# Reading an antibody interface on ATP synthase subunit F, one candidate at a time

Target, A-type ATP synthase subunit F from a Candidatus Bathyarchaeota archaeon: MANIAVLADKETATYFKISGVRNSFPVESREEAEERFTQLLSDKDITLIFITEEVNEWLAPILGRIRRSRDYPLVTSIPGKRGKTPSIEQLAQLVKRTVGIEIKIG

Starting antibody Fv: VH: EVQLQQSGAELVKPGSSVKISCKTSGDTFTKYNMNWVKQSHGKSLEWIGNINAGSGDTRYNQKFKGKATLTVDKSSSTAYIQLNSLTSEDSAVYYCARPRYTIPGIELFKFHYWGQGTTLTVSS VL: DIVMTQSPASLSASVGDTVTITCRASEFVYNDLTWYQQKQGGSPQLLVYAAAYRLDAVPSRFSGSGSGTQFSLKINRLQPEDFGTYYCQHDKSAPPAFGGGTKLEIK

A model of the two together, with the target as the first chain:
Amino acid sequence: MANIAVLADKETATYFKISGVRNSFPVESREEAEERFTQLLSDKDITLIFITEEVNEWLAPILGRIRRSRDYPLVTSIPGKRGKTPSIEQLAQLVKRTVGIEIKIG
Amino acid sequence: EVQLQQSGAELVKPGSSVKISCKTSGDTFTKYNMNWVKQSHGKSLEWIGNINAGSGDTRYNQKFKGKATLTVDKSSSTAYIQLNSLTSEDSAVYYCARPRYTIPGIELFKFHYWGQGTTLTVSS
Amino acid sequence: DIVMTQSPASLSASVGDTVTITCRASEFVYNDLTWYQQKQGGSPQLLVYAAAYRLDAVPSRFSGSGSGTQFSLKINRLQPEDFGTYYCQHDKSAPPAFGGGTKLEIK
Repeated sequence: MANIAVLADKETATYFKISGVRNSFPVESREEAEERFTQLLSDKDITLIFITEEVNEWLAPILGRIRRSRDYPLVTSIPGKRGKTPSIEQLAQLVKRTVGIEIKIG
Repeated sequence: EVQLQQSGAELVKPGSSVKISCKTSGDTFTKYNMNWVKQSHGKSLEWIGNINAGSGDTRYNQKFKGKATLTVDKSSSTAYIQLNSLTSEDSAVYYCARPRYTIPGIELFKFHYWGQGTTLTVSS
Repeated sequence: DIVMTQSPASLSASVGDTVTITCRASEFVYNDLTWYQQKQGGSPQLLVYAAAYRLDAVPSRFSGSGSGTQFSLKINRLQPEDFGTYYCQHDKSAPPAFGGGTKLEIK
């Protein structure tokens, strides 16, 4: 079963943590995002990472390198506090469309 | 705060050997590759090689094989470069340097942290 | 091995000027290019990585651009503290390699 992480602003990360995604982490700067993201890469059980749009902008250099080098983890952008935070259902559907696997969040 | 502190300047005779140290504070020493870079007067920077502080695995620039030997002492969080059979061509400033983060399975050469440099002068 | 060719080798400019330094890779390096500044008597300091990504503490007057084999560092409105030597470096693969440097001097 795939384990999921979320890197986002504090509000969005808190929402997903309360919703049962235990690997939900707030990041408030490019440096924090890089540090936390690379820590998550060392956890072989995490195969899917959701990042908000701002975090995606911060991590773009690392993401380019990783996508050239490995198949996992998959990294998918979601709306943060500047956009509409997806529901758990919307998140599950995004995962199914992206990787073809149904997931349990909780 | 991560700091890389190198040993002091060296003045040595041709044909001898020298060992330069680089001590890490403020972070987990064994997590990172320590890189060594040479800067000759009037020349650019040259990567000598690196060593994984956890495993001891080394990689050398072909140009420096046989000249340089990289080691670590985990207990003191210190990396070393030993330079052998010194000639005037080895006179330079030597830096240790390392990245800010690691990516499993990928070597990184973005040097966010640098030591202050160690000047080596090989007298004629 | 990948060779980095940096130009110009030296550059004289006045405070307030805008300057551009270029760097060319002998092989495709994607955006795996880093820029360093070295002030006299100091160690190299990383300014920009992944061709265009400036460290948070680096002033916004520094901007990097390029991909593949052709890269530039632009410095707008030069300040007295910007004078020194600049190096590009690819980090696509081992061995990484540095450009020859660009010495930026006050006019």

Antibody residues carry HC (heavy chain) or LC (light chain) and are numbered sequentially along each chain. Residues without a prefix belong to the target.

The site was largely helical. One stretch presented acidic Glu31, Glu34 and Glu35, followed by Thr38, Leu41 and Ser42. Another offered nonpolar Pro61, Ile62 and Ile66 alongside basic Arg65, with Arg68 and Tyr72 in the adjoining loop. CDR-H3 reached both stretches, while CDR-L1 faced Arg65 and Arg68 and CDR-L2 lay over Pro61.

All structures and binding effects here came from computation rather than experiment. Each candidate was compared with the working design, the best one up to that point.

## 1. LC Tyr53Arg

LC Tyr53Arg was predicted to bind more weakly. The CDR-L2 tyrosine had rested against Arg30, Ala60 and Pro61. Arginine kept the Pro61 contact and hydrogen-bonded to the Glu57 backbone, but placed a positive charge beside the target's Arg30. Repulsion and lost ring packing probably outweighed the new bond, and the starting design stayed.

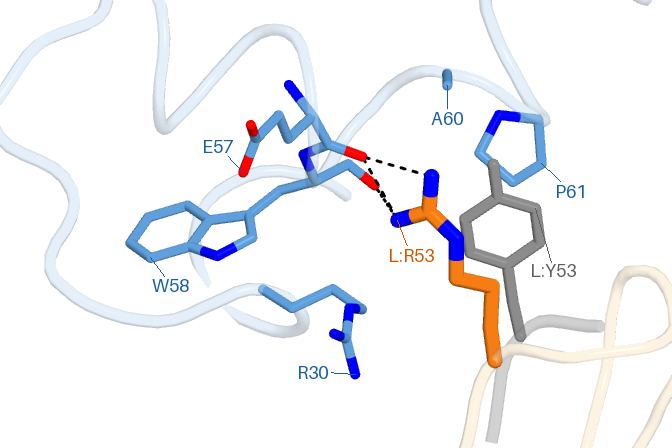
LC Tyr53Arg near target Arg30, Glu57, Ala60 and Pro61, with the old side chain gray, the new one orange and target residues blue. Throughout, dashed lines are the polar contacts of just the one model drawn; the description keeps to bonds found in a majority of the models.

## 2. HC Ile106Gln/LC Tyr49Ile/LC Asp56Glu

With HC Ile106Gln/LC Tyr49Ile/LC Asp56Glu, predicted affinity fell sharply. HC Ile106 had touched Arg65 and Ser69, framework LC Tyr49 had hydrogen-bonded to Glu34 and covered Pro61, and LC Asp56 had sat near the similarly charged Glu31. The candidate could not be placed reliably on the target, and no single swap could be blamed.

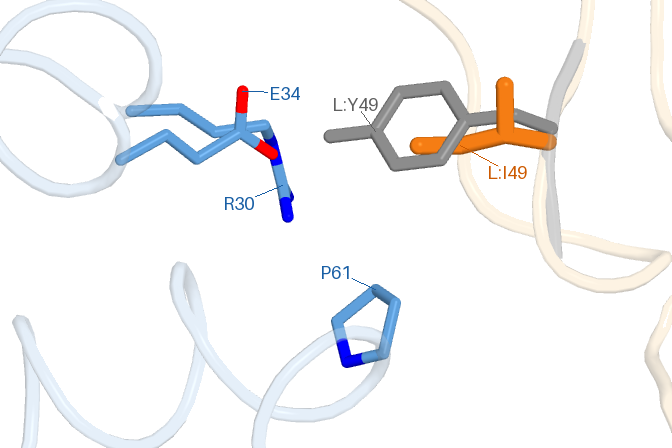
LC Tyr49Ile laid onto the earlier pose, with target Arg30, Glu34 and Pro61.

## 3. LC Asp32Tyr

Predicted affinity increased with LC Asp32Tyr. The CDR-L1 aspartate had formed salt bridges with Arg65 and Arg68, whereas tyrosine lay against Arg65 and hydrogen-bonded to Arg68. An aromatic ring can pair well with arginine and costs less to desolvate than a carboxylate, which may explain the gain.

CDR-H3 contacts shifted too. HC Ile103 left Leu41 for Ile62 and Tyr72, and the HC Pro104 backbone bonded to Tyr72, while HC Ile106 lost Ser69 and HC Glu107 lost its backbone bond to Arg65. This became the working design.

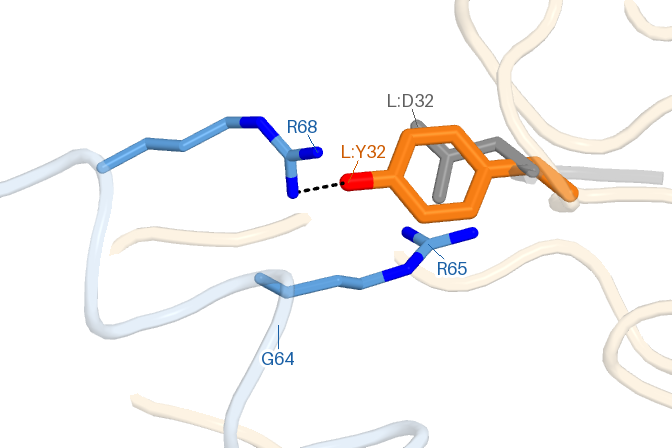
LC Asp32Tyr with target Gly64, Arg65 and Arg68.

## 4. LC Tyr30Arg

LC Tyr30Arg was predicted to bind far more weakly. This CDR-L1 tyrosine had leaned on Arg68, so the swap plausibly traded a useful ring contact for repulsion. No dependable bound arrangement emerged to check that idea, and the swap was set aside.

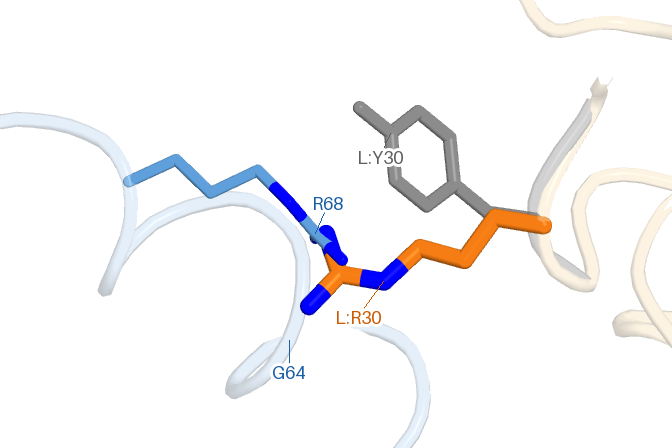
LC Tyr30Arg laid onto the earlier pose, with target Gly64 and Arg68.

## 5. LC Tyr53Ala

For LC Tyr53Ala, predicted affinity was much lower, and the binding position became uncertain. A methyl group could hardly span Arg30, Ala60 and Pro61 as the ring had. Together with the arginine result, this suggested that the patch favored a broad, uncharged side chain.

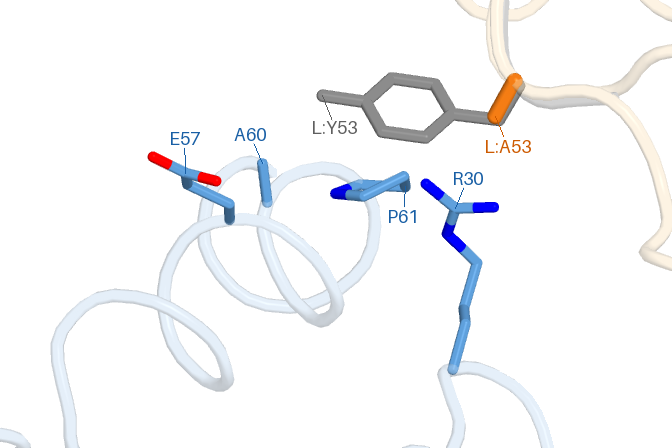
LC Tyr53Ala laid onto the earlier pose, with target Arg30, Glu57, Ala60 and Pro61.

## 6. HC Thr102Val/HC Lys110Met/LC Tyr30Arg

HC Thr102Val/HC Lys110Met/LC Tyr30Arg was predicted to bind more tightly. HC Val102 only grazed Thr38, as threonine had. HC Met110 brushed Arg65, where lysine had lacked a lasting contact. LC Arg30 replaced the ring contact on Arg68 with a nearby positive charge. Elsewhere, LC Asp56 gained packing and a backbone hydrogen bond with Glu31, and LC Asp91 lost its backbone bond to Arg65.

Removing the lysine's charge near Arg65 may have offset the added arginine, but the contacts did not explain why a swap that fared so poorly alone was tolerated here. All three were carried forward.

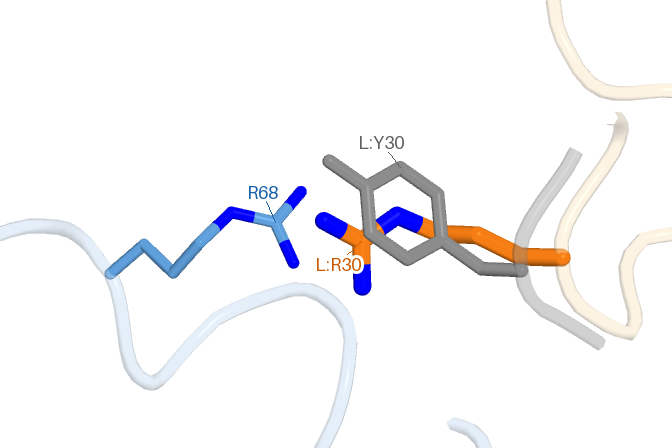
LC Tyr30Arg with target Arg68.

## 7. HC Arg100Lys/HC Ile106Trp/LC Arg54Gln

Predicted affinity decreased with HC Arg100Lys/HC Ile106Trp/LC Arg54Gln. HC Arg100 had lain against Glu31 while forming a salt bridge with Glu35; lysine paired only with Glu31. HC Trp106 kept the Arg65 contact and added a bond to its backbone, and LC position 54 stayed marginal to the target's Arg30. LC Asp56 also lost its backbone bond to Glu31. Poorer engagement of the acidic patch was one possible cause, and none of the swaps was kept.

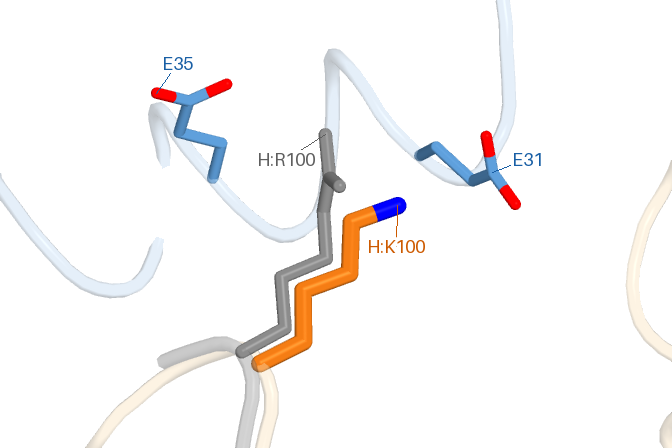
HC Arg100Lys with target Glu31 and Glu35.

## 8. HC Gly105Ile/HC Leu108Gly/LC Leu55Ile

The candidate HC Gly105Ile/HC Leu108Gly/LC Leu55Ile had far lower predicted affinity and no trustworthy placement. HC Leu108 had nestled against Arg65, while HC Gly105 and LC Leu55 had only skimmed Tyr72 and Glu31, respectively. Deleting the leucine side chain or crowding the loop with a branched residue could each have hurt.

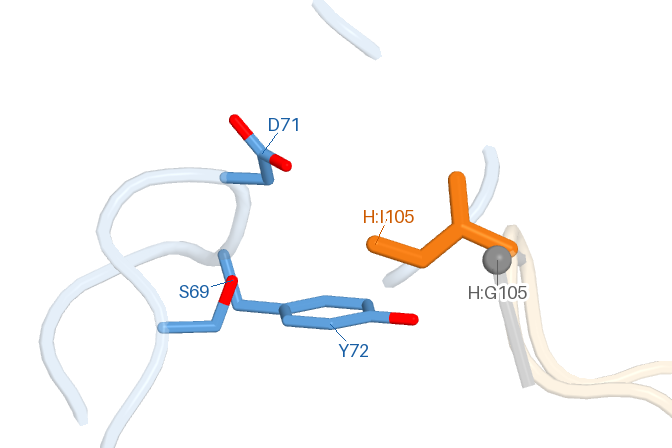
HC Gly105Ile with target Ser69, Asp71 and Tyr72.

## 9. LC Tyr32Asp

Reverting with LC Tyr32Asp lowered predicted affinity greatly. Aspartate restored a salt bridge with Arg65 in place of the ring contact, but HC Ile103 and HC Pro104 both lost Tyr72. This mirrored candidate 3 and suggested that LC Tyr32, which was retained, also helped seat CDR-H3.

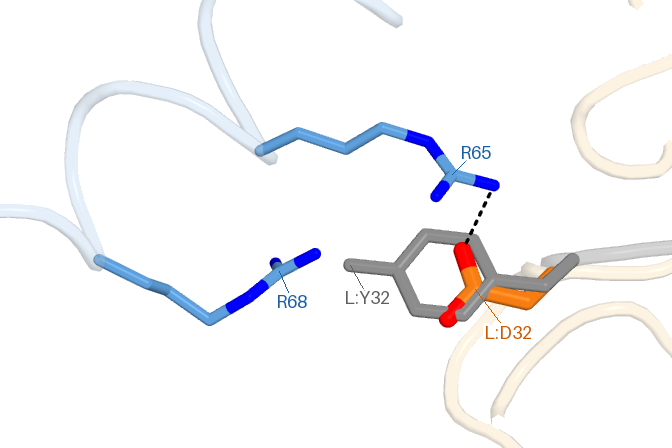
LC Tyr32Asp with target Arg65 and Arg68.

## 10. LC Asp91Val

LC Asp91Val was predicted to bind much more weakly, leaving no credible model of the complex. In the working design, this CDR-L3 aspartate formed a salt bridge with Arg65. Valine could not, so an arginine surrounded by binder side chains probably lost its counter-charge. Acidity thus appeared useful here, unlike at LC position 32.

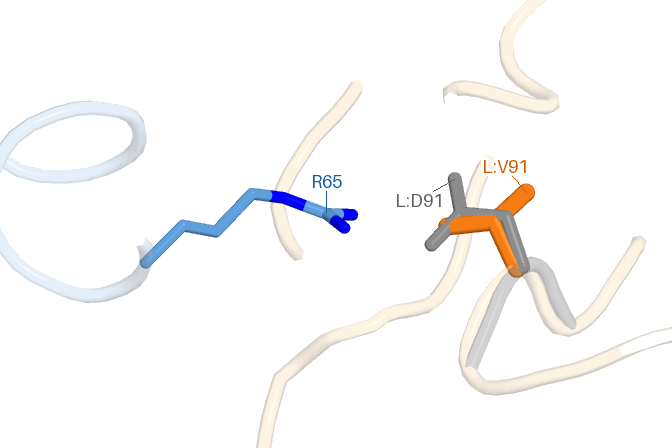
LC Asp91Val laid onto the earlier pose, with target Arg65.

## 11. LC Tyr49Arg/LC Asp56Met/LC Asp91Gly

Predicted affinity dropped steeply for LC Tyr49Arg/LC Asp56Met/LC Asp91Gly. The swaps removed the ring contacting Glu34 and Pro61, the aspartate hydrogen-bonded to Ser29, and the salt bridge to Arg65. New contacts could not be assigned with confidence. Given candidate 10, losing LC Asp91 might have been enough.

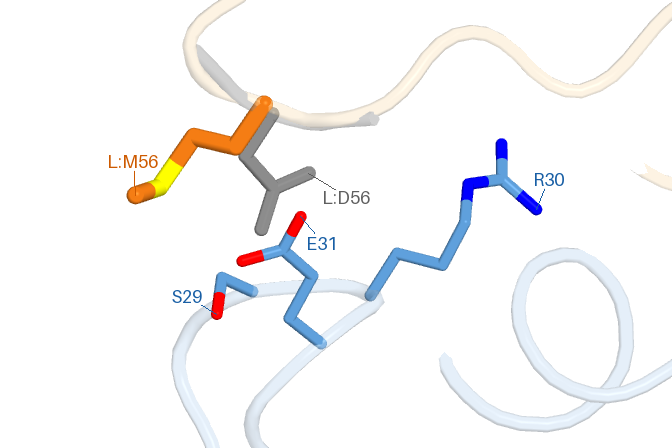
LC Asp56Met laid onto the earlier pose, with target Ser29, Arg30 and Glu31.

## 12. HC Tyr101Arg/HC Ile106Ser/LC Tyr53Asp

With HC Tyr101Arg/HC Ile106Ser/LC Tyr53Asp, predicted affinity was far lower and the docking was unresolved. HC Tyr101 had bridged the two helices through Glu34, Thr38 and Ile62. HC Ile106 had flanked Arg65, and LC Tyr53 had covered Arg30 and Pro61. Charged or small polar replacements probably suited these packing roles poorly, though their effects could not be separated.

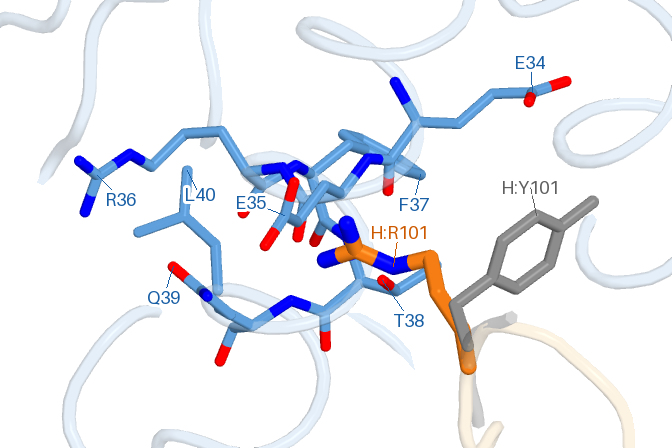
HC Tyr101Arg laid onto the earlier pose, with target residues Glu34 through Leu40.

## 13. HC Gly105Ser/LC Arg30Pro/LC Tyr49Asn

HC Gly105Ser/LC Arg30Pro/LC Tyr49Asn left predicted affinity essentially unchanged. HC Ser105 stayed at the edge of Tyr72. LC Pro30 removed the positive charge near Arg68 without making a lasting contact, while LC Asn49 gave up Glu34 and only brushed Pro61. Relief of repulsion may have balanced the lost contacts. LC Tyr49 was therefore replaceable in this combination, but the working design stayed.

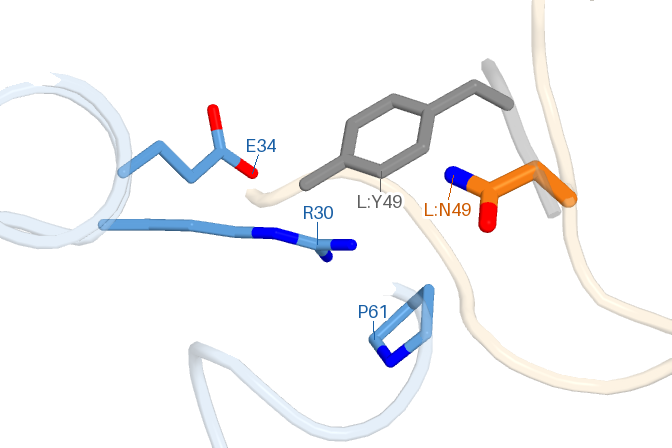
LC Tyr49Asn with target Arg30, Glu34 and Pro61.

## 14. HC Pro104Leu

Predicted affinity decreased markedly with HC Pro104Leu. Proline had fitted against Leu41 and Ser42, with its backbone hydrogen-bonded to Tyr72. Leucine, though also nonpolar, held no consistent contact. The proline's compact ring and restricted backbone probably shaped the tip of CDR-H3 for this surface.

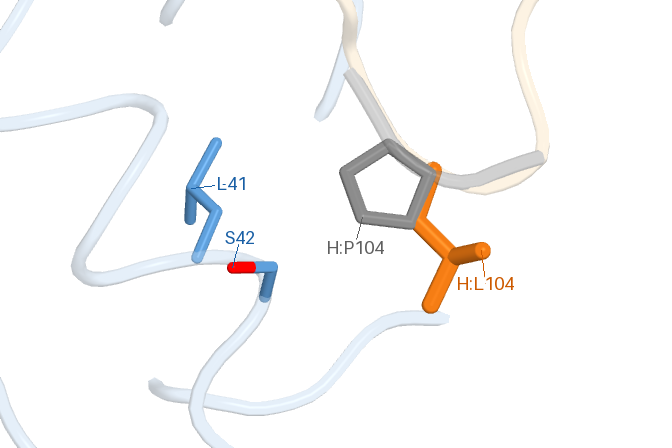
HC Pro104Leu with target Leu41 and Ser42.

## 15. HC Ile103Leu/LC Tyr32Asp/LC Ser93Asn

HC Ile103Leu/LC Tyr32Asp/LC Ser93Asn was predicted to bind far more weakly. HC Leu103 kept Ile62 but exchanged Tyr72 for Arg65 and Ile66, and HC Pro104 lost Ser42 and its bond to Tyr72. LC Asp32 again replaced ring packing with a salt bridge to Arg65, while LC position 93 remained unengaged. Because the reversion alone had caused a large predicted loss, this said little about HC Leu103.

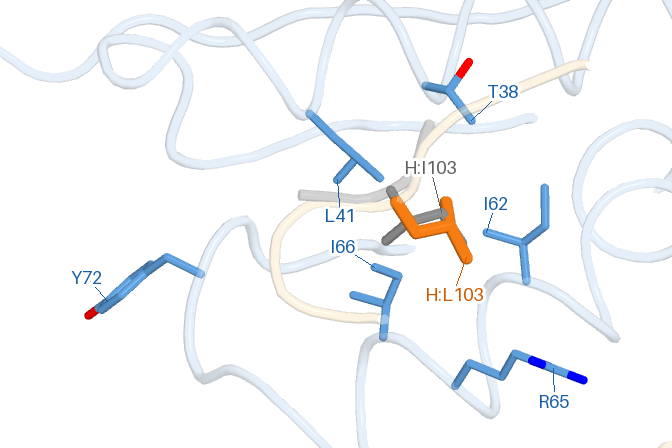
HC Ile103Leu with target Thr38, Leu41, Ile62, Arg65, Ile66 and Tyr72.

## The final design and what the target wants

Candidate 6 was the best overall, carrying HC Thr102Val/HC Lys110Met/LC Tyr30Arg/LC Asp32Tyr. Its predicted affinity was far higher than the starting design's, and its interface was modelled with moderate confidence.

Final Fv: VH: EVQLQQSGAELVKPGSSVKISCKTSGDTFTKYNMNWVKQSHGKSLEWIGNINAGSGDTRYNQKFKGKATLTVDKSSSTAYIQLNSLTSEDSAVYYCARPRYVIPGIELFMFHYWGQGTTLTVSS VL: DIVMTQSPASLSASVGDTVTITCRASEFVRNYLTWYQQKQGGSPQLLVYAAAYRLDAVPSRFSGSGSGTQFSLKINRLQPEDFGTYYCQHDKSAPPAFGGGTKLEIK

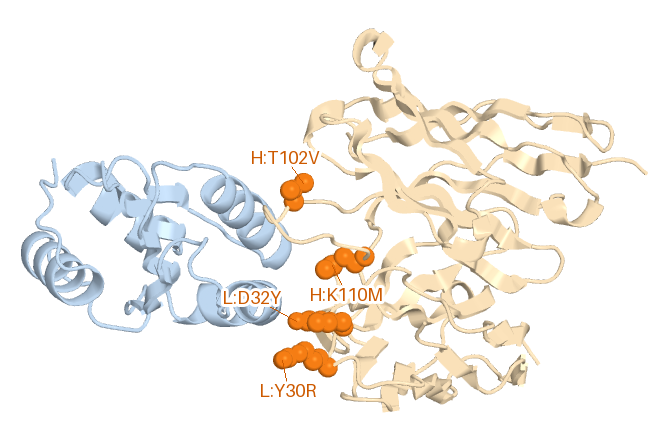
The whole final complex, with the target pale blue, the binder pale orange and side chains that differ from the start as orange spheres.

The predictions favored surrounding Arg65 with an aromatic ring at LC 32 and an acidic partner at LC 91. They also favored tyrosine at LC 53 over Arg30 and Pro61, and proline at HC 104 against Leu41, Ser42 and Tyr72. Single swaps supported each of these.

Less direct evidence favored keeping HC Arg100 at the acidic patch, HC Tyr101 between the helices, and nonpolar side chains at HC 103 beside Ile62 and Tyr72 and at HC 106 and 108 beside Arg65. LC 30 and LC 49 appeared to depend on their accompanying swaps.

The predictions argued against shrinking or charging LC 53, replacing HC Pro104 with leucine, removing the charge at LC 91, or adding LC Arg30 on its own. They also disfavored aspartate at LC 32, where a ring served better than a salt bridge.